The binder, a nanobody, covers a mostly helical surface and a neighbouring loop on holo-[acyl-carrier-protein] synthase from Spirochaetia. This surface mixes arginines and histidines with hydrophobic and acidic side chains.

Target sequence: MILGLGTDIVENKRIARIFKRHGRHFLERIFTEEEIEYCLSHQDPVPYLAARFAVKEAAVKALNIRERIGLLYRDIEVAGRVYGKKKLRLNGRAGDIAENLGVKHHHLSLTHSDDLSVAVVIFES

Starting nanobody: QLQLVESGGGLVQAGGSMRLSCAASRNVGGMDVGWHRQAPGKQRELVAKILVRGTDYADSVKGRFTISRDNTKNTVYLQMNSLKVEDTAVYYCAAFDFFRETTYWGQGTQVTVSS

The two are predicted to dock like this:
């Protein structure tokens, strides 16, 4: 049974501008070290960062989180092998909410163009 | 719209201690949050800021002030020990939103250290 679905669209230029102005300090507020290492390993990390931010926002919508008290973006992580499928990891408050809802399975799809990054997140029992 | 409300200020004797609180109207977990102060006739200066791993302090307050956060109450604290007359200022809570590139400020709370 589908417990929640969320989508989000992020402008790559928005992430690019913020990253240019604030550097790694911005990244550390939003992303895990593993996510940062993966994204920065690419010649142009911006679409990868934007897609991961879109995943975090899509996951928040899919959990139907109305009050974000205690919620950290870093608690919603895109993880995976270099050559494997991307997986969603939920820790902290996001993990607690998912457990209380009875989430057993996560589904994640993300893509980007030159201008936009899009993510879809589905949670199942 | 984010609202920040400081409390805990007042009059204290030199060598004393005081704890400031900053209550946020919504989650600030993705923002840079810290304390600034402005002494009479001086520019506003950073006092303390919470980093992802650890904290950052102005040299003038290191070892005497401690910043902390209670995410369950959405509140940031500044514990001020061994207060000096030079610490007299209006203390402001601030949160910087990277996505809006906007700093939200509280109204400030007066701290007065008497000799």
């Amino acid at each position: 049974m589908i417990l929640g679905l969320g989508t989000d669209i992020v402008e790559n230029k928005r992430i690019a501008r913020i990253f240019k102005r604030h550097g790694r300090h911005f990244l550390e507020r939003i992303f895990t070290e593993e996510e940062i290492e993966y994204c920065l390993s690419h010649q142009d990390p911006v679409p990868y960062l934007a897609a991961r931010f879109a995943v975090k926002e899509a996951a928040v919508k899919a959990l139907n989180i109305r009050e974000r008290i205690g919620l950290l973006y870093r608690d919603i992580e895109v993880a995976g092998r270099v050559y494997g499928k991307k997986k969603l990891r939920l820790n902290g408050r996001a993990g607690d909410i998912a457990e209380n809802l009875g989430v057993k399975h996560h589904h994640l799809s993300l893509t980007h163009s030159d201008d936009l990054s899009v993510a879809v997140v589905i949670f199942e029992s | 719209q984010l609202q920040l409300v400081e409390s805990g200020g007042g009059l204290v004797q030199a060598g004393g201690s005081m704890r400031l609180s900053c209550a946020a109207s919504r989650n600030v977990g993705g923002m840079d949050v810290g304390w600034h102060r402005q002494a009479p006739g001086k520019q506003r200066e950073l006092v303390a800021k919470i980093l992802v791993r650890g904290t950052d302090y102005a040299d003038s307050v290191k070892g005497r002030f401690t910043i902390s956060r209670d995410n369950t109450k959405n509140t940031v604290y500044l514990q001020m020990n061994s207060l000096k007359v030079e610490d007299t200022a209006v203390y402001y809570c601030a949160a910087f939103d990277f996505f809006r590139e906007t700093t939200y400020w509280g109204q400030g709370t007066q701290v007065t250290v008497s000799s």

All structures and binding changes here are computer predictions, not laboratory measurements. Residues are numbered sequentially along each chain, not by an antibody scheme. Each candidate carries one swap and is compared with the template, the best design so far.

Q: Binder E101, in CDR3, forms salt bridges with target R17 and R21 and lies against R21. What does E101→W do?

A: It is predicted to weaken binding. No reliable pose emerges, but tryptophan cannot supply the negative charge that pairs with the arginines, which probably explains the loss.

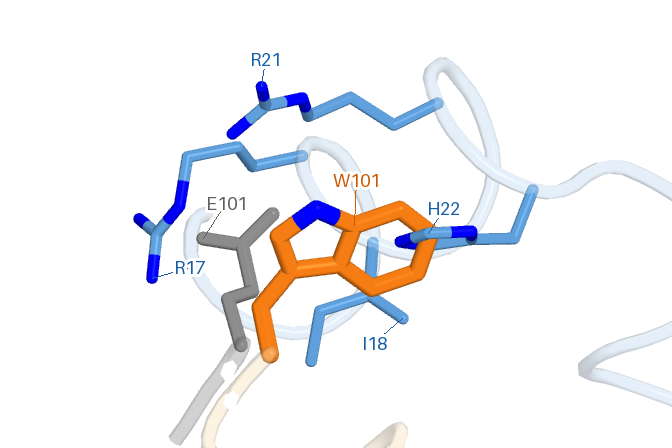
E101→W laid onto the template's pose near target R17, I18, R21 and H22, with the old side chain gray, the new one orange and target residues blue. The close-ups each come from a single predicted structure, whose polar contacts are dashed; the text follows the consensus of the predictions, so the two can differ.

Q: Binder D32, in CDR1, makes a salt bridge with target R29 and both touches and hydrogen-bonds to target H25. How does D32→Q fare?

A: Predicted affinity falls, and the binder's placement is uncertain. Glutamine can hydrogen-bond but is longer and uncharged, so it likely partners the arginine less well.

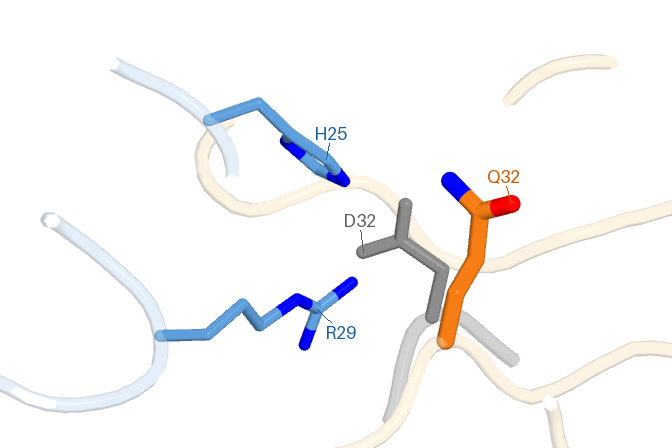
D32→Q beside target H25 and R29.

Q: D32→S puts a small hydroxyl side chain where the aspartate meets target H25 and R29. What follows?

A: This swap is predicted to be deleterious. Its contacts cannot be read with confidence, but losses with both a shorter and a longer polar residue point to the missing charge.

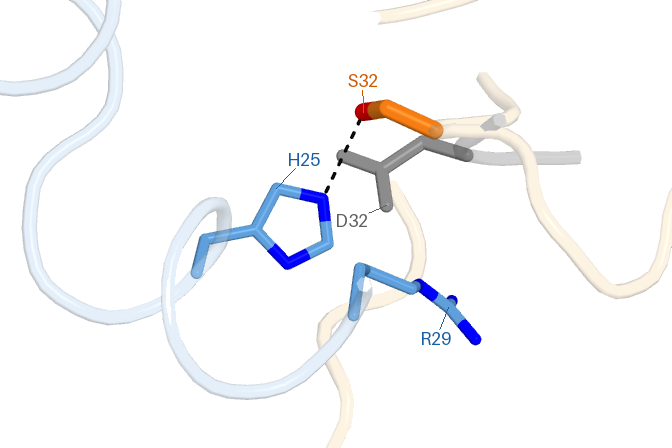
D32→S with target H25 and R29.

Q: Binder F98, in CDR3, nestles among target I18, H22, H25, F26 and R29. What is the effect of F98→S?

A: Predicted affinity falls sharply, with no dependable pose. Serine is presumably too small and polar to cover the surface that the ring occupies.

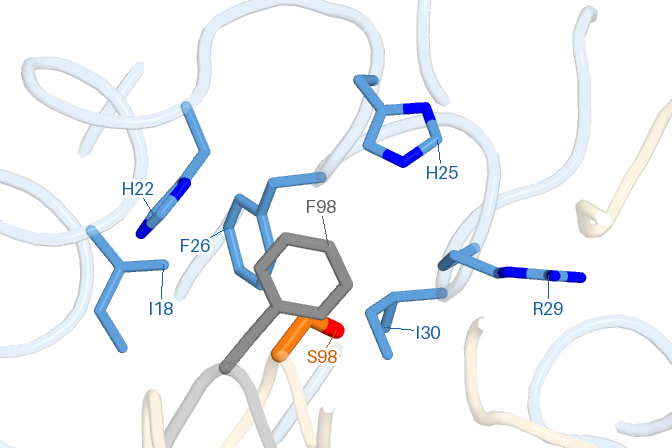
F98→S laid onto the template's pose among target I18, H22, H25, F26, R29 and I30.

Q: Binder V52, in CDR2, rests against target E28 and R29. What happens with V52→L?

A: Binding is predicted to weaken. The new geometry is unclear, though leucine's extra carbon may be more than this spot can hold.

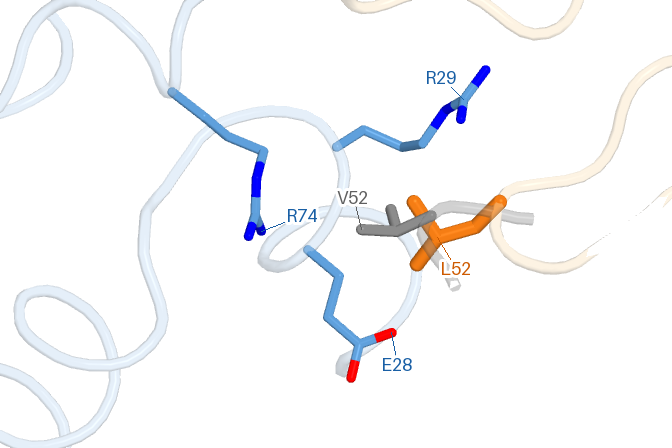
V52→L near target E28, R29 and R74.

Q: D32→N replaces the carboxylate facing target H25 and R29 with an amide. How does this candidate compare?

A: It is predicted to bind more weakly and yields no trustworthy pose. Asparagine nearly matches aspartate in shape, making this the clearest suggestion that the charge itself matters.

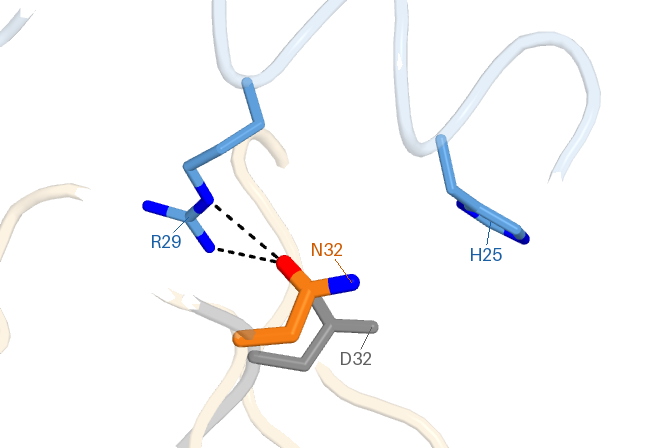
D32→N alongside target H25 and R29.

Q: What about D32→I, which puts a branched hydrocarbon at the same contact with target H25 and R29?

A: The swap is predicted to be strongly deleterious, and the complex is uncertain. Isoleucine gives up side-chain hydrogen bonding as well as charge, which may be why it fares worse than the polar replacements.

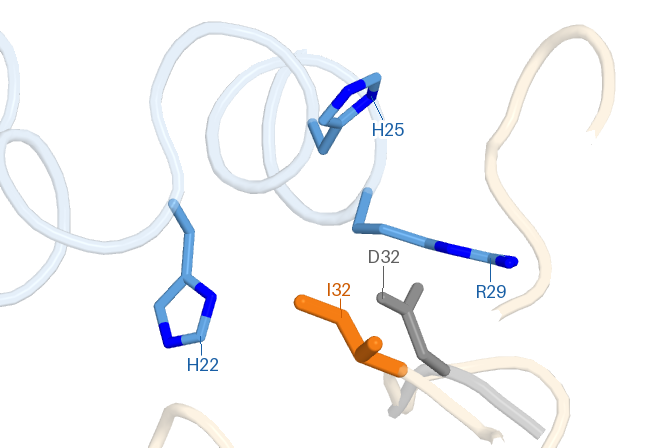
D32→I near target H22, H25 and R29.

Q: Binder F99, in CDR3, contacts target R14, I18, F26, I30 and F53. What does F99→E bring?

A: It brings a large drop in predicted affinity. No pose is secure, but burying a carboxylate in this largely hydrophobic pocket is probably costly, even with an arginine nearby.

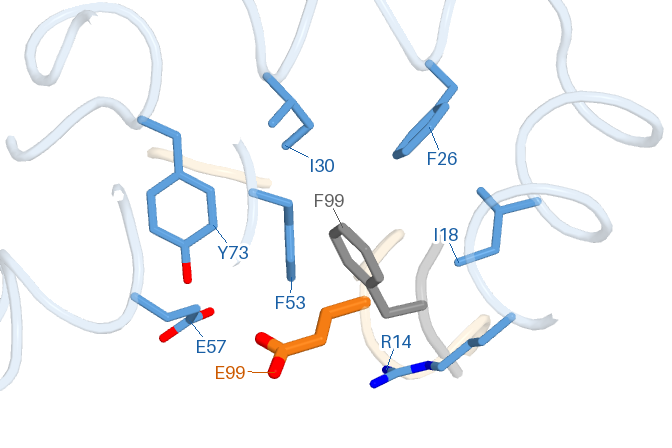
F99→E among target R14, I18, F26, I30, F53, E57 and Y73.

Q: V52→E places an acid where valine touches target E28 and R29. Which way does binding go?

A: It is predicted to weaken, and the contacts remain unresolved. Glutamate is longer than valine and might also be repelled by target E28.

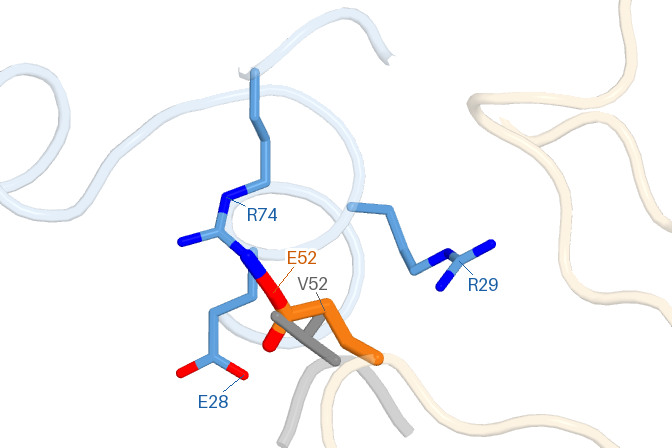
V52→E beside target E28, R29 and R74.

Q: Binder M31, in CDR1, hydrogen-bonds to target R29 through its backbone. What comes of M31→V?

A: Predicted affinity falls, without a reliable pose. The contacts do not explain this, since valine has the same backbone groups. The methionine side chain may help shape the loop.

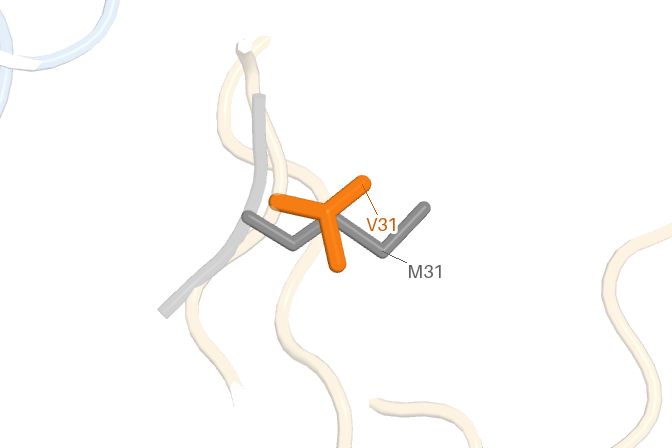
M31→V, with no target residue close enough to be drawn.

Q: F98→Y adds a hydroxyl to the ring that touches target I18, H22, H25, F26 and R29. What is the result?

A: The swap is predicted to strengthen binding, and this candidate becomes the template. Y98 keeps those contacts except target I18, which binder E101 now touches. Binder L51 meets target H25, while binder N27 loses its hold on target R68 and L71. Tyrosine plausibly preserves the ring packing while suiting the polar neighbours, although no hydrogen bond from its hydroxyl appears.

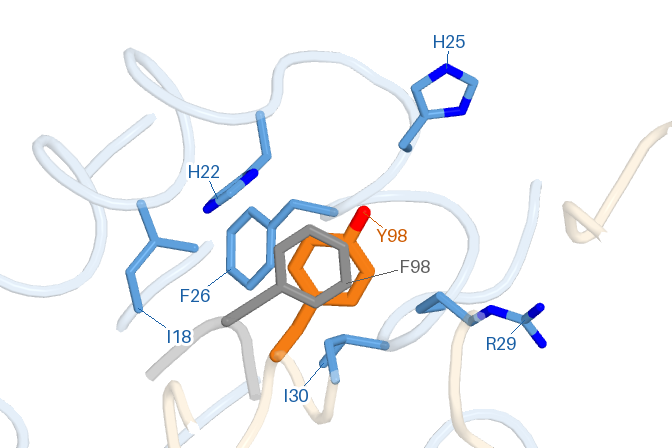
F98→Y among target I18, H22, H25, F26, R29 and I30.

Q: On the Y98 template, binder V52 still lies against target E28 and R29. How does V52→N fare?

A: It is predicted to be deleterious, and the binder cannot be placed with confidence. Like leucine and glutamate, asparagine reaches farther than valine, suggesting that space is limited.

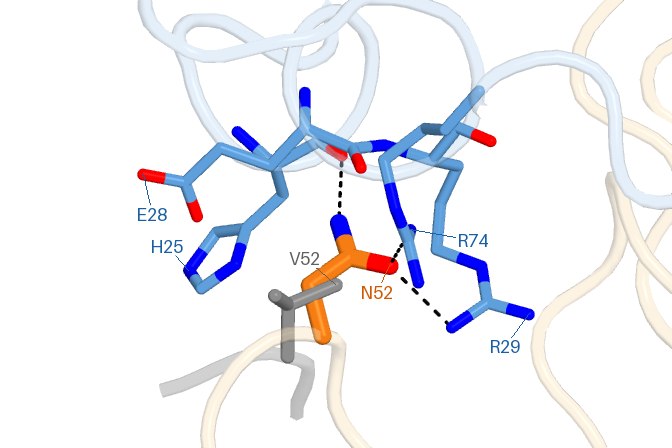
V52→N near target H25, E28, R29 and R74.

Q: In this template, binder F99 touches target F53 and E57, and its backbone hydrogen-bonds to target R14. What does F99→N do?

A: It is predicted to be roughly neutral, so the template stays. N99 retains the backbone bond and leans on target Y73 instead of F53 and E57. The ring appears dispensable, and an uncharged amide seems tolerable where glutamate, on the earlier template, is not.

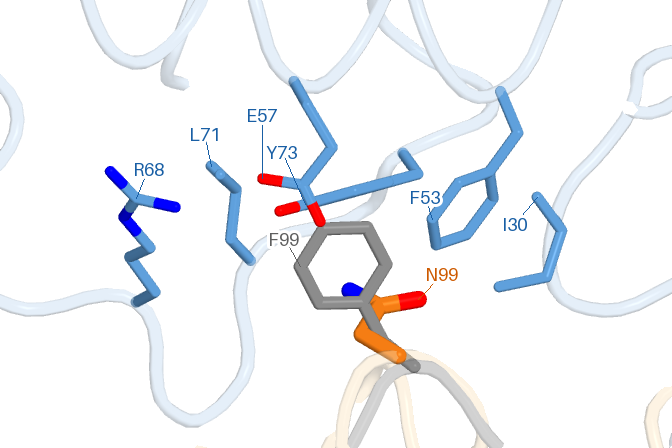
F99→N with target I30, F53, E57, R68, L71 and Y73.

Q: F99→L puts an aliphatic side chain at the same position, which contacts target R14, F53 and E57. How does it compare?

A: Predicted affinity rises, and L99 is carried forward. It keeps the backbone bond to target R14 and fits against target F26, I30, F53 and Y73. Binder N27 touches target R68 again and bonds to the backbone of R68 and G70. Binder G29 loses a backbone bond to target R29, and binder L51 leaves target H25. Leucine probably fits the hydrophobic pocket better than the larger, rigid ring.

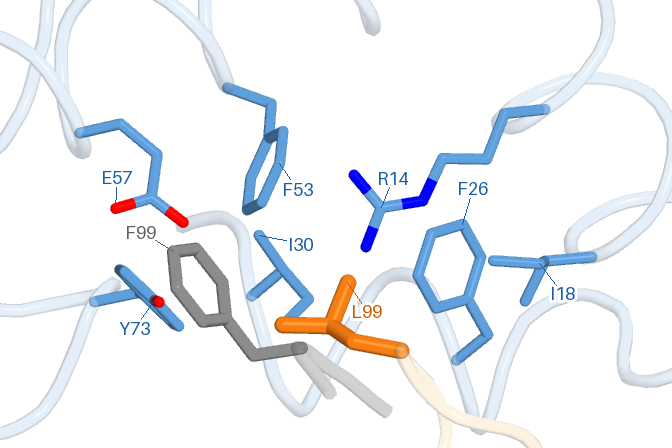
F99→L among target R14, I18, F26, I30, F53, E57 and Y73.

Q: With Y98 and L99 in the template, V52→A leaves a methyl group where valine contacts target E28 and R29. What happens?

A: The swap is predicted to be beneficial and joins the template. A52 keeps both contacts, the backbones of binder G29 and L51 gain hydrogen bonds to target R29, and binder R53 settles against target E28. The smaller side chain likely lets CDR2 sit closer, consistent with the losses from all three longer residues.

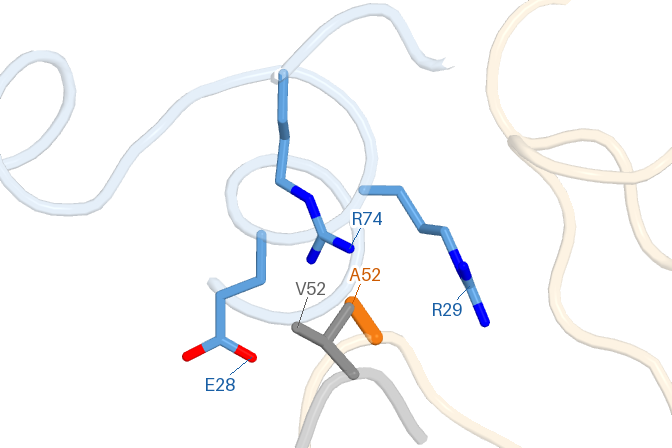
V52→A beside target E28, R29 and R74.

Q: Binder Y98 lies against target H22, H25, F26 and R29. What is the effect of Y98→H?

A: Binding is predicted to weaken greatly, and no convincing pose emerges. Histidine is aromatic but smaller and more polar. Together with the serine result, this suggests that the site needs a broad six-membered ring.

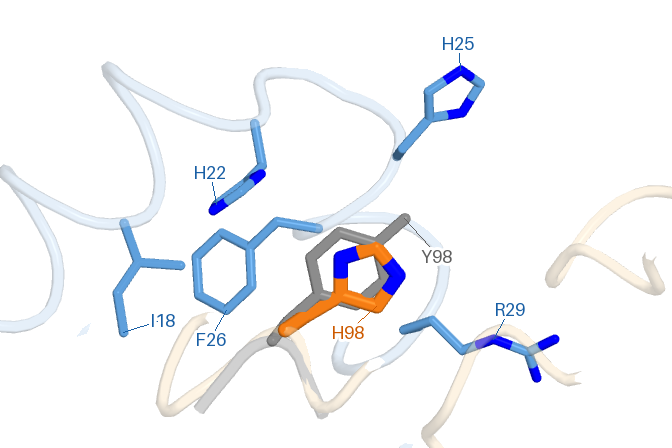
Y98→H laid onto the template's pose near target I18, H22, H25, F26 and R29.

Q: Binder G30, in CDR1, only grazes target R29 and L72. What does G30→Y do?

A: It raises predicted affinity, making this candidate the template. Y30 rests against target Y73, while binder N27 loses its bond to the backbone of target G70. The ring probably covers surface that glycine cannot reach.

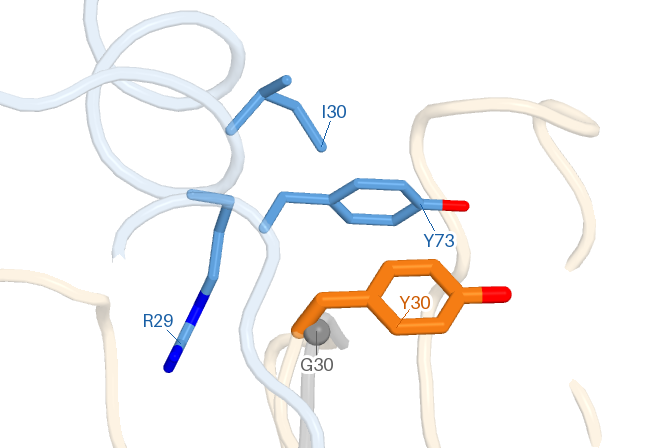
G30→Y near target R29, I30 and Y73.

The best candidate in the series combines G30→Y, V52→A, F98→Y and F99→L. It has a confidently modelled interface and is predicted to bind far better than the starting nanobody.

Final sequence: QLQLVESGGGLVQAGGSMRLSCAASRNVGYMDVGWHRQAPGKQRELVAKILARGTDYADSVKGRFTISRDNTKNTVYLQMNSLKVEDTAVYYCAAFDYLRETTYWGQGTQVTVSS

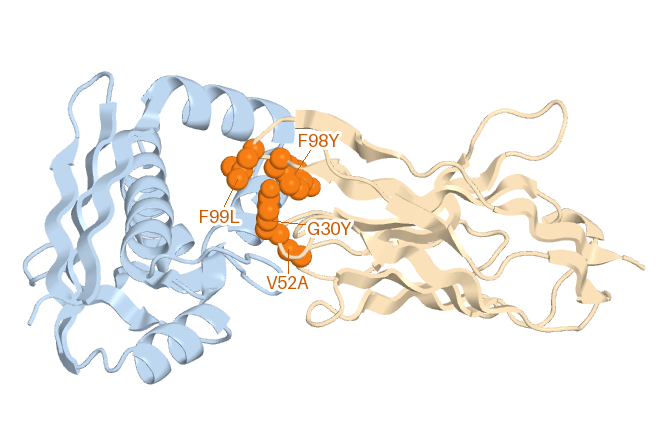
The whole final complex, with the target pale blue, the binder pale orange and the side chains that differ from the start as orange spheres.

Against this target, the predictions favor a CDR3 with a large aromatic ring at binder position 98, preferably tyrosine, against target H22, H25, F26 and R29. Position 99 does best with leucine, beside target I30, F53 and Y73, and position 101 with glutamate, facing target R17 and R21.

In the other loops, they favor surrounding target R29 with a salt bridge from binder D32 and backbone hydrogen bonds from binder G29, M31, I50 and L51. A small alanine at binder position 52 appears to make room for this arrangement, and tyrosine at position 30 adds contact with target Y73.

In the binder, the predictions argue against removing the acids at 32 and 101, putting a smaller polar residue at 98, burying an acid at 99, lengthening the side chain at 52, or exchanging M31 for valine.